A methionine sits amid leucines and phenylalanines on a helix of our target, a nitroreductase family deazaflavin-dependent oxidoreductase from a Chloroflexota bacterium, and a nanobody is modelled against this greasy face. Nothing here comes from measurement: structures and outcomes alike are predicted.

The target: MTNERSYRRPSRLRVHFFDPLARFMIGRGLAPGGNSQDGSGMRVLEVRGRKTGRWYQRPVVVGAVDGRRYIVSLWGESQWARNLRANAAAKLRVGSRIEPIEGHELKNEEEKAGVLLAICRKYPSVFRRYFKVDPKQVTLEQARELATRYPVFRIEIAAVDRVQGRGDADEAPTPMRDASRTSSPL

The starting nanobody, numbered sequentially rather than by an antibody scheme: QVQLQESGGGLVQAGGSLRLSCAASGRTSGITVMAWFRQTPGKEREFVAAIVLSDGSTLYADSVKGRLTISRGNAKNTVSLQMNVLKPDDTAVYYCAAFSRIRNILDEYWGQGTQVTVSS

Modelled complex:
């Protein structure tokens, strides 16, 4: 067993989602969940910039509970979360597949806490690194506290045509410490 | 669980070369990608290079393209980073990383790091 904080309890500034590497892995089918039946797994989220109108790419983890899919902004309020809140139309990519979606933020705190509880219990290894609680033993009270800090979006399938402004955003760096303070145009 | 051991760091003159190595041991069967990152004090860890173990395809940070080369080693689950034309800005602790795909989870493993110091 390796004995290091970098594995078990990484800081919030740790580099779990270096955008170029994560996008490389997701695009090559090397990230988990590319062929999952419930649609869970690592995906690249494409979201429109709320100020620029350009498309930006961000690796995210999609969780699936009770037939619905969710993404959690794992570093708290992030630029992609702000962008998705402003415009729900987005895309999820894995390998060559592109899925048009709408992302709708959960605002009811009890619903959000229930979702967070279920996601933490279903995907404990993913969330252990971001939350200060044991995800396998998380209580509803702890989930309510997490709900005050971490945006959660429900994913719905969209028939929406989207289609503009994708080129340059693929190469823009996405800060790995980008809670609410990223300087990237996301 | 996976253990990563880096080697090959040290002091080198600007313009010189250095070769880093990293070997993964333990439960390595799920490792798909190995990579190098680097970190200077007070800054975030920076991606340097990655290689897909199954087919050898690579990804590089723009800042190191053409000067640093990641390759698979002769031993299983071993990678190296050949560092040429080194600059003082390449001074950092270099970390080996391994990424394991298990079910719906991406596990990551990190080495302890090896210091590279490039003197002007």

That methionine, target M25, meets binder V33, F99 and L106. The binder's framework and CDR2 cover target F18, L21 and F24, while binder D55 and E108 form salt bridges with target R28 and R129, respectively. Each mutant is made from the best design so far, the parent.

We begin with S57T/I105S. In CDR2, S57 hydrogen-bonds to target R28, and in CDR3, I105 rests on target S125. This binder is predicted to be a comparable hit to the parent, which stays. The pose shifts, with T57 lying against target F24 and R28 and S105 only grazing target P32. Packing gained in one loop may offset packing lost in the other.

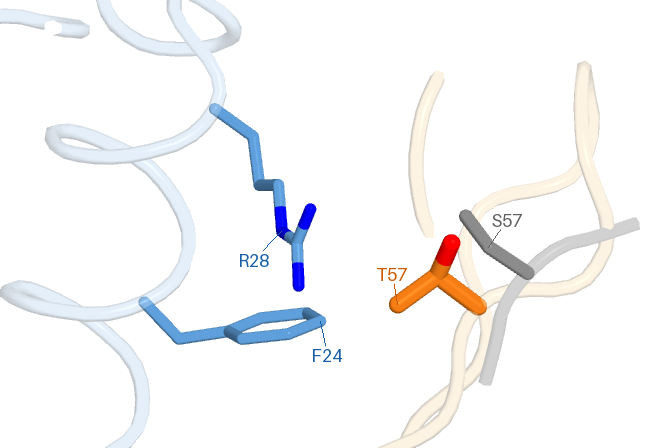
S57T beside target F24 and R28, with the old side chain gray, the new one orange and target residues blue. Dashes in these pictures mark polar contacts in a single prediction; the text follows the consensus of the predictions, so the two can differ.

V33F/V52N/E108Y changes all three CDRs. V33 touches target M25, V52 sits on target F24 and L30, and E108 pairs with target R129. For this mutant, the interface is predicted to bind far worse, and no reliable pose emerges. Crowding at 33, a polar amide on a greasy patch and the missing salt bridge are all plausible causes.

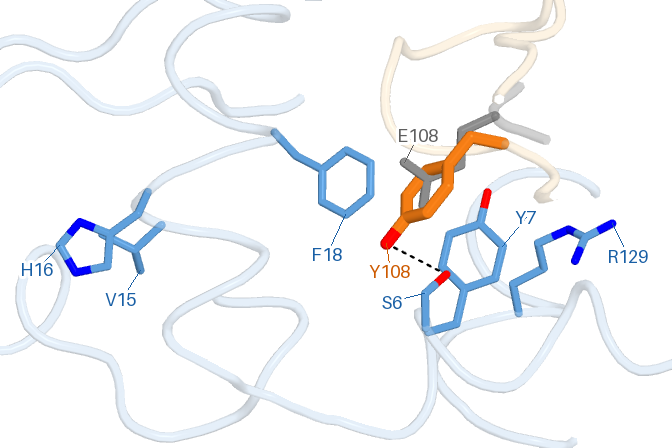
E108Y, with target residues including V15, H16, F18 and R129.

In T32I/L53M/L106I, the old T32 skims target M25 and L30, L53 has no settled partner, and L106 contacts target M25, P32 and M42. Predicted binding holds, and the parent is kept. I32 now packs against target M25 and L30, but I106 loses target M42, and binder F37 and R101 give up contacts too. The gains and losses seem to cancel.

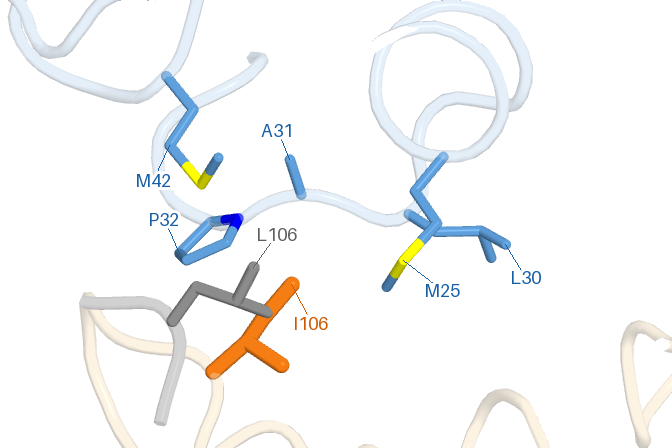
L106I among target M25, L30, A31, P32 and M42.

Next is A50D/R101I. A50 lies just within reach of target L21, while R101 runs along target L30, A31 and P32 and hydrogen-bonds to the backbone of target G29. The mutant is expected to bind far less avidly than the parent and cannot be placed with confidence. Burying a carboxylate beside leucine would be costly, though losing the arginine's contacts may also matter.

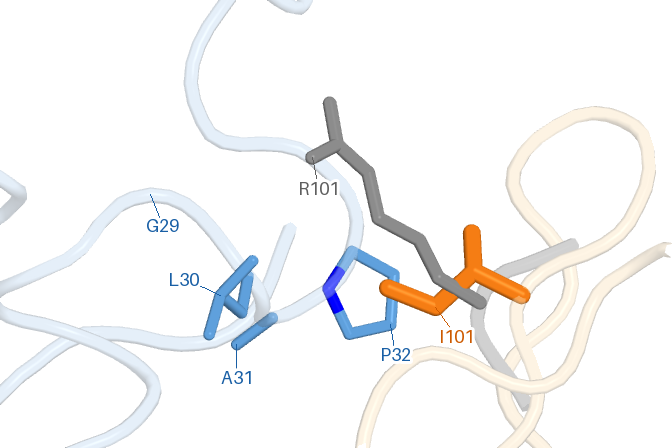
R101I laid onto the parent's pose, beside target G29, L30, A31 and P32.

V52F/F99A enlarges the valine on target F24 and L30 and trims the ring on target L21 and M25. With these changes, the binder is predicted to rank far below the parent. There is no dependable pose to inspect, but a bulge in one place and a cavity in another could keep it from seating on the helix.

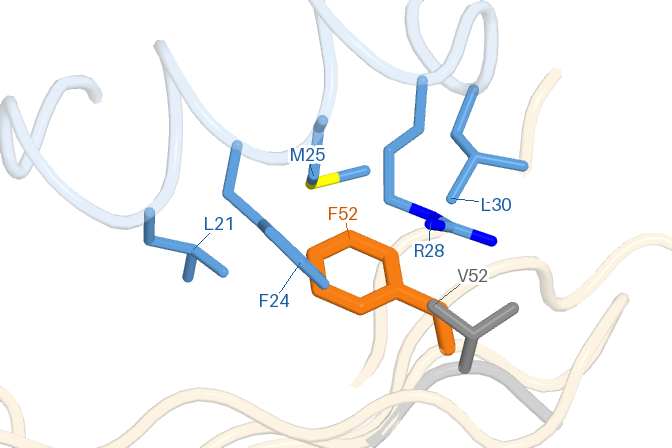
V52F laid onto the parent's pose, with target L21, F24, M25, R28 and L30.

F99I/N104D/L106F lies wholly in CDR3. F99 covers target L21 and M25, N104 brushes the target loop around P32, and L106 meets target M25, P32 and M42. This binder is a stronger predicted hit and becomes the parent. I99 keeps the same partners, while D104 settles against target Y123 and S125, hydrogen-bonding to the latter's backbone. F106 adds target A22, I26, L30 and A31, suggesting that the ring fills a hollow better than leucine did. Binder I105 also gains target Y130, and binder E108 pairs with target R14. No single change can take the credit.

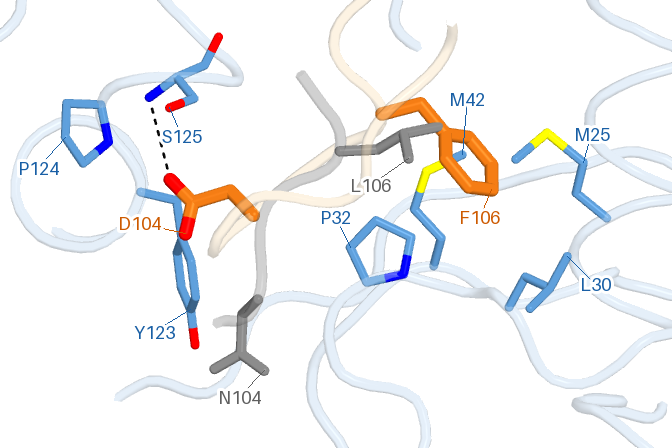
L106F and N104D, with target residues including M25, P32, M42, Y123 and S125.

T32V/L59S replaces a threonine that grazes target M25 and a leucine lying on target L21 and F24. The modelled interface binds worse. V32 remains marginal, S59 makes no lasting contact, and binder I105 leaves target Y130. The likeliest explanation is that serine is too short and polar to cover the helix.

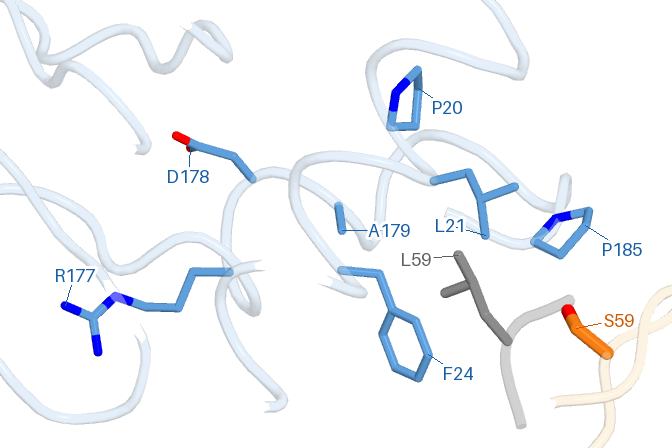
L59S, with target residues including P20, L21 and F24.

T58Y/I99Y/D107Y introduces three tyrosines. T58 is at the fringe of target F24, I99 contacts target L21 and M25, and D107 forms a salt bridge with target R129. Predicted binding worsens. Y58 stays peripheral and Y99 keeps the same partners, but Y107 finds none, the pose shifts and binder I105 loses target Y130. Bulk at 99 may displace the loop, perhaps compounded by the lost charge pair.

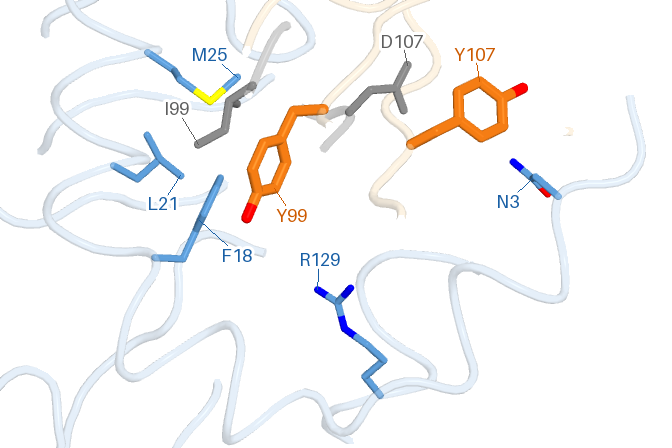
I99Y and D107Y, with target residues including F18, L21, M25 and R129.

T58Y/D104S repeats the change near target F24 and removes the aspartate that engages target Y123 and S125. The mutant is expected to bind about as well as the parent, which is retained. Y58 again hardly touches, S104 makes only glancing contacts, and binder I105 picks up target R129. The aspartate's hydrogen bond looks dispensable, and T58Y is probably not what hurt the previous mutant.

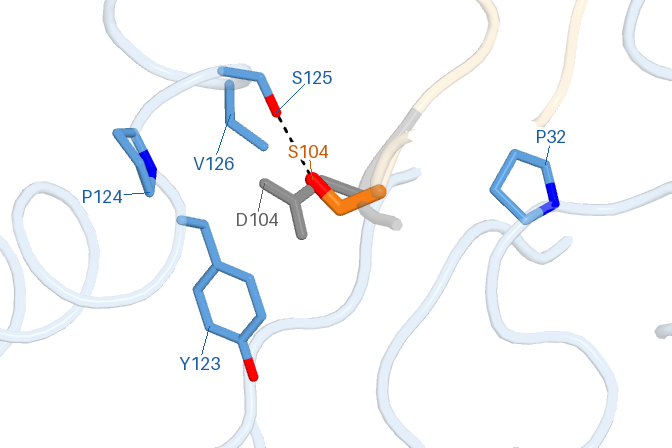
D104S near target P32, Y123, P124, S125 and V126.

S57R/I99N/F106M alters the serine bonded to target R28, the isoleucine on target L21 and M25, and the ring lodged among target M25, P32 and M42. The binder is computed to rank far below the parent, with no convincing pose. Arginine would face another arginine while the core loses hydrophobic surface, and either could be responsible.

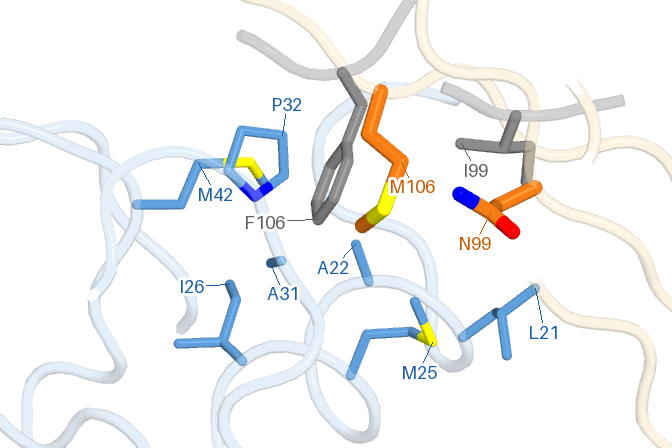
F106M and I99N, with target residues including L21, M25, P32 and M42.

In T58L/L59N/E108W, the outgoing T58 skims target F24, L59 spans target L21 and F24, and E108 touches target F18 and pairs with target R14. The result is a weaker predicted hit. L58 remains marginal and N59 holds only target F24. W108 trades the salt bridge for packing on target F18 and L21, and binder A50 also reaches that leucine. As with serine, a polar residue at 59 is the natural suspect.

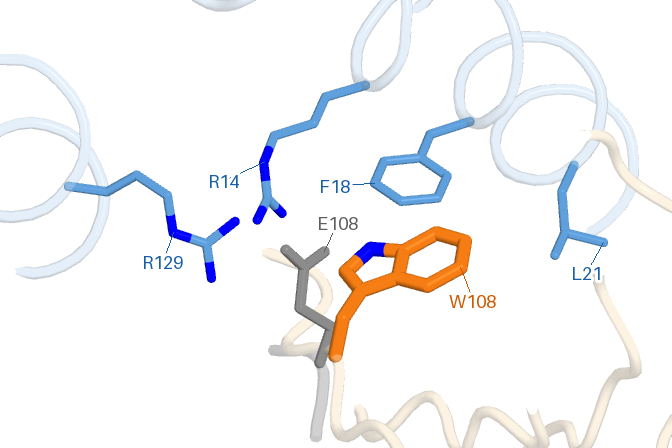
E108W with target R14, F18, L21 and R129.

A50G/D107M/E108Y removes a methyl group near target L21 and the acids paired with target R129 and R14. The interface is predicted to bind no differently, so the parent stands. G50 has no steady partner, M107 only brushes target R129, and Y108 lies on target F18 and L21. Both salt bridges can apparently go, at least when an aromatic ring supplies other packing.

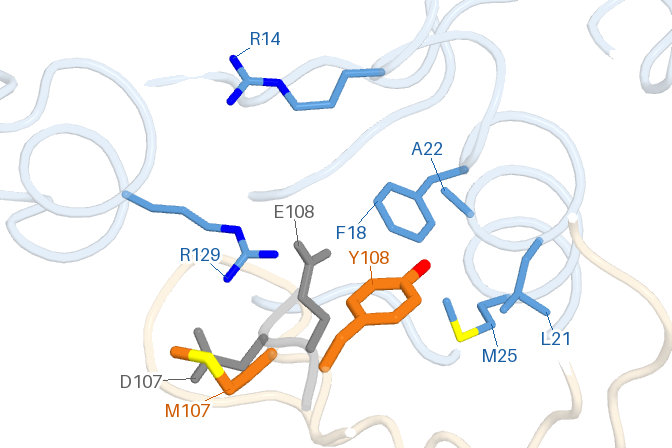
E108Y and D107M, with target residues including R14, F18, L21 and R129.

D104N/F106L/E108P changes the aspartate on target Y123 and S125, the ring beside target M25 and M42, and the glutamate on target R14 and F18. Predicted binding worsens sharply. In a shifted pose, N104 makes only faint contacts, L106 and P108 touch just target F18, and binder I105 moves onto target M25. Leucine at 106 reached the hollow in the starting design, so its size alone is an unlikely explanation. Proline may be distorting the loop.

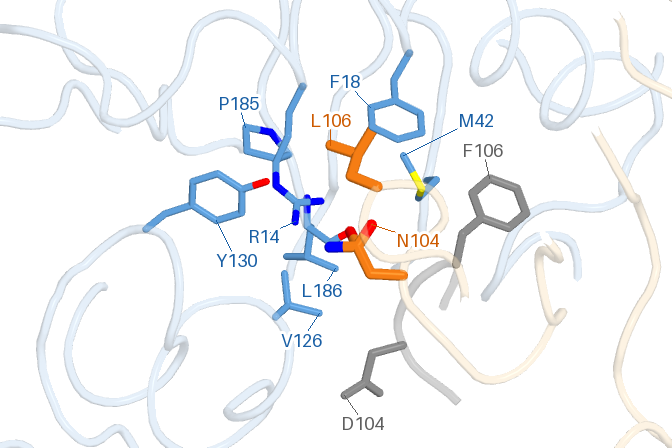
F106L and D104N, with the parent laid onto the new pose near target R14, F18, M42 and V126.

D55E/I102V/I105V alters the acid paired with target R28, an isoleucine grazing target P32, and another resting on target S125 and Y130. The mutant is expected to bind about as avidly as the parent and is not carried forward. E55 preserves the salt bridge, V102 has no stable contact, and V105 sits on target S125 and V126. These positions seem to tolerate a carbon more or less when the chemistry is conserved.

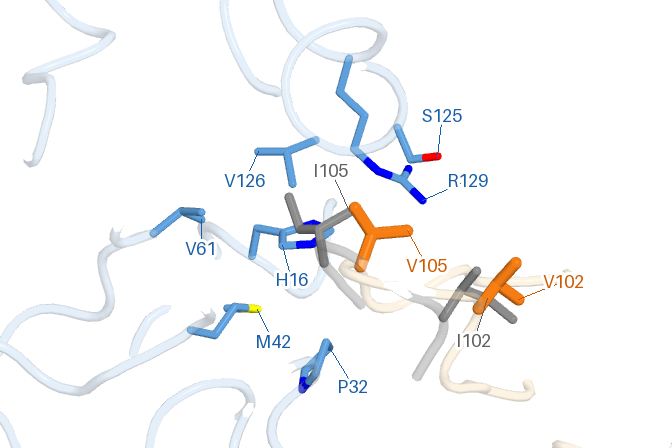
I105V and I102V, with target residues including P32, S125, V126 and R129.

T58I/L59E returns to the threonine bordering target F24 and the leucine across target L21 and F24. The binder is predicted to rank far below the parent. I58 touches only lightly, E59 keeps target F24 but loses L21, and binder R101 slips off target L30. Charge against this greasy helix is probably costlier still than the neutral polarity of serine or asparagine.

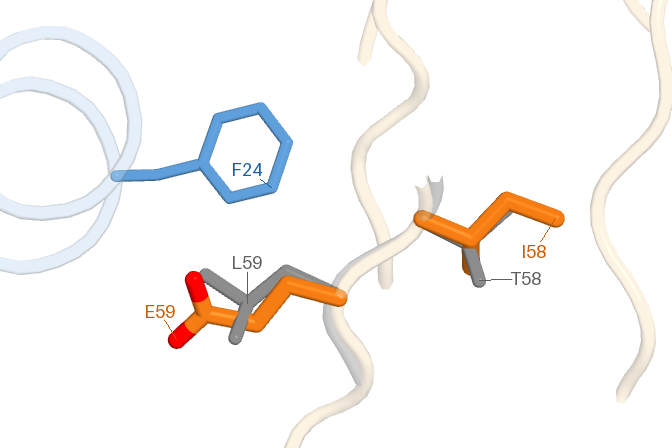
L59E and T58I beside target F24, with the parent laid onto the new pose.

L59M/R103G replaces that same leucine on target L21 and F24, along with an arginine that skirts target P32 and G33. This binder is predicted to be a stronger hit, and it becomes the parent. M59 keeps both partners and adds target P20, while G103 hardly touches. Binder I105 exchanges target Y130 for R129, and binder F37 leaves target L21. A flexible nonpolar chain fits everything seen at 59, although glycine may also help by relaxing CDR3.

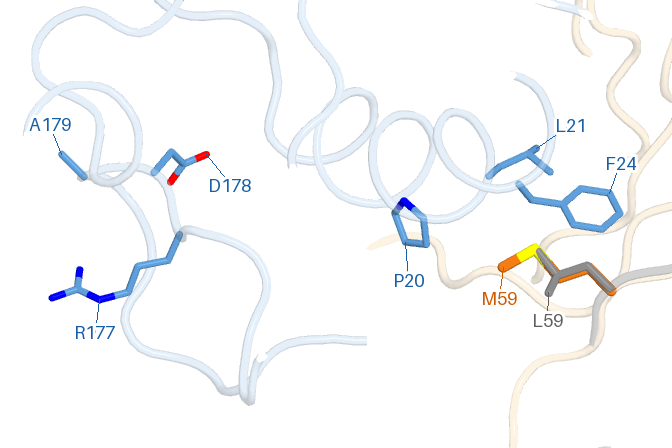
L59M, with target residues including P20, L21 and F24.

In T32V/R101L/D104F, the old T32 grazes target M25, R101 lies along target L30 and P32, and D104 meets target Y123 and S125. The latter two binder residues also hydrogen-bond to the target's backbone. Predicted binding improves, making this the new parent. The pose shifts: V32 packs against target M25, L101 covers target P32 and M42, and F104 nestles among target P32, G41, M42, V61, Y123 and V126. Binder V33 moves to target L21, and binder I99 leaves target L21 and M25. Burying more hydrophobic surface plausibly outweighs the lost hydrogen bonds, though the three changes cannot be separated.

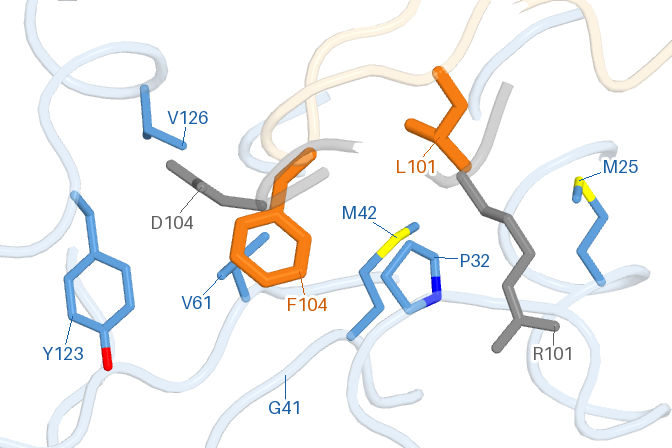
D104F and R101L among target M25, P32, G41, M42, V61, Y123 and V126.

V33R/D55W/S57T changes the valine now on target L21 and both the aspartate and the serine that hold target R28. The mutant is expected to bind far less avidly than the parent and yields no trustworthy pose. S57T was tolerated earlier, so suspicion falls on a charge buried at 33 and on a bulky tryptophan replacing the salt bridge.

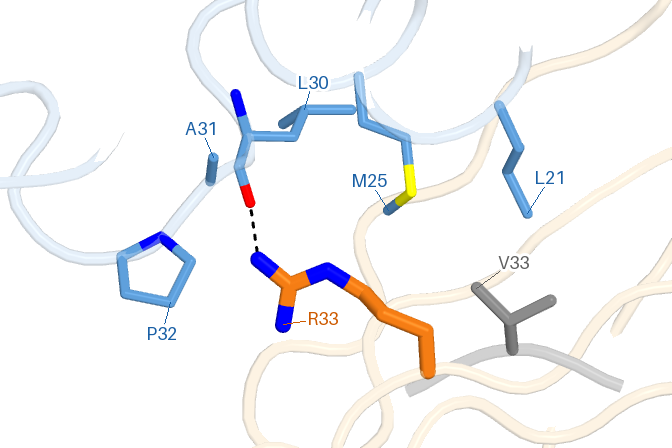
V33R with target L21, M25, L30, A31 and P32.

The best design overall is therefore the T32V/R101L/D104F mutant, which differs from the start by T32V/L59M/F99I/R101L/R103G/N104F/L106F. It has a confidently modelled interface and is predicted to bind far better than the starting nanobody.

Its sequence: QVQLQESGGGLVQAGGSLRLSCAASGRTSGIVVMAWFRQTPGKEREFVAAIVLSDGSTMYADSVKGRLTISRGNAKNTVSLQMNVLKPDDTAVYYCAAISLIGFIFDEYWGQGTQVTVSS

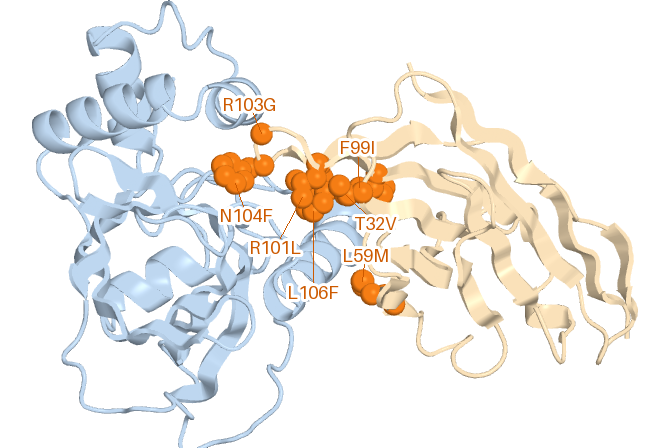
The final complex, with the target pale blue, the binder pale orange and side chains that differ from the start as orange spheres.

For this target, the predictions favor a broad hydrophobic surface with acids around it. Along the target helix, that means valines at binder positions 32, 33 and 52, methionine at 59 across target P20, L21 and F24, and isoleucine at 99, which ends up on target F17 and F18. The binder's framework F37 and F47 extend this cover. In CDR3, the favored combination is leucine at 101, phenylalanine at 104 in the pocket by target M42, V61 and Y123, and phenylalanine at 106, finally seated on target F18, L21, A22 and M25.

Around that core, binder D55 and S57 hold target R28, binder D107 pairs with target R129, and binder E44 with target R12. Either acid seems to serve at 55, and the charges at 107 and 108 appear replaceable. The most consistent warning is against a polar or charged residue at 59. The predictions also disfavor mutants that put charge at 33 or 50, an amide or a ring at 52, alanine, asparagine or tyrosine at 99, tryptophan at 55 or proline at 108, although each of these was seen only alongside other changes.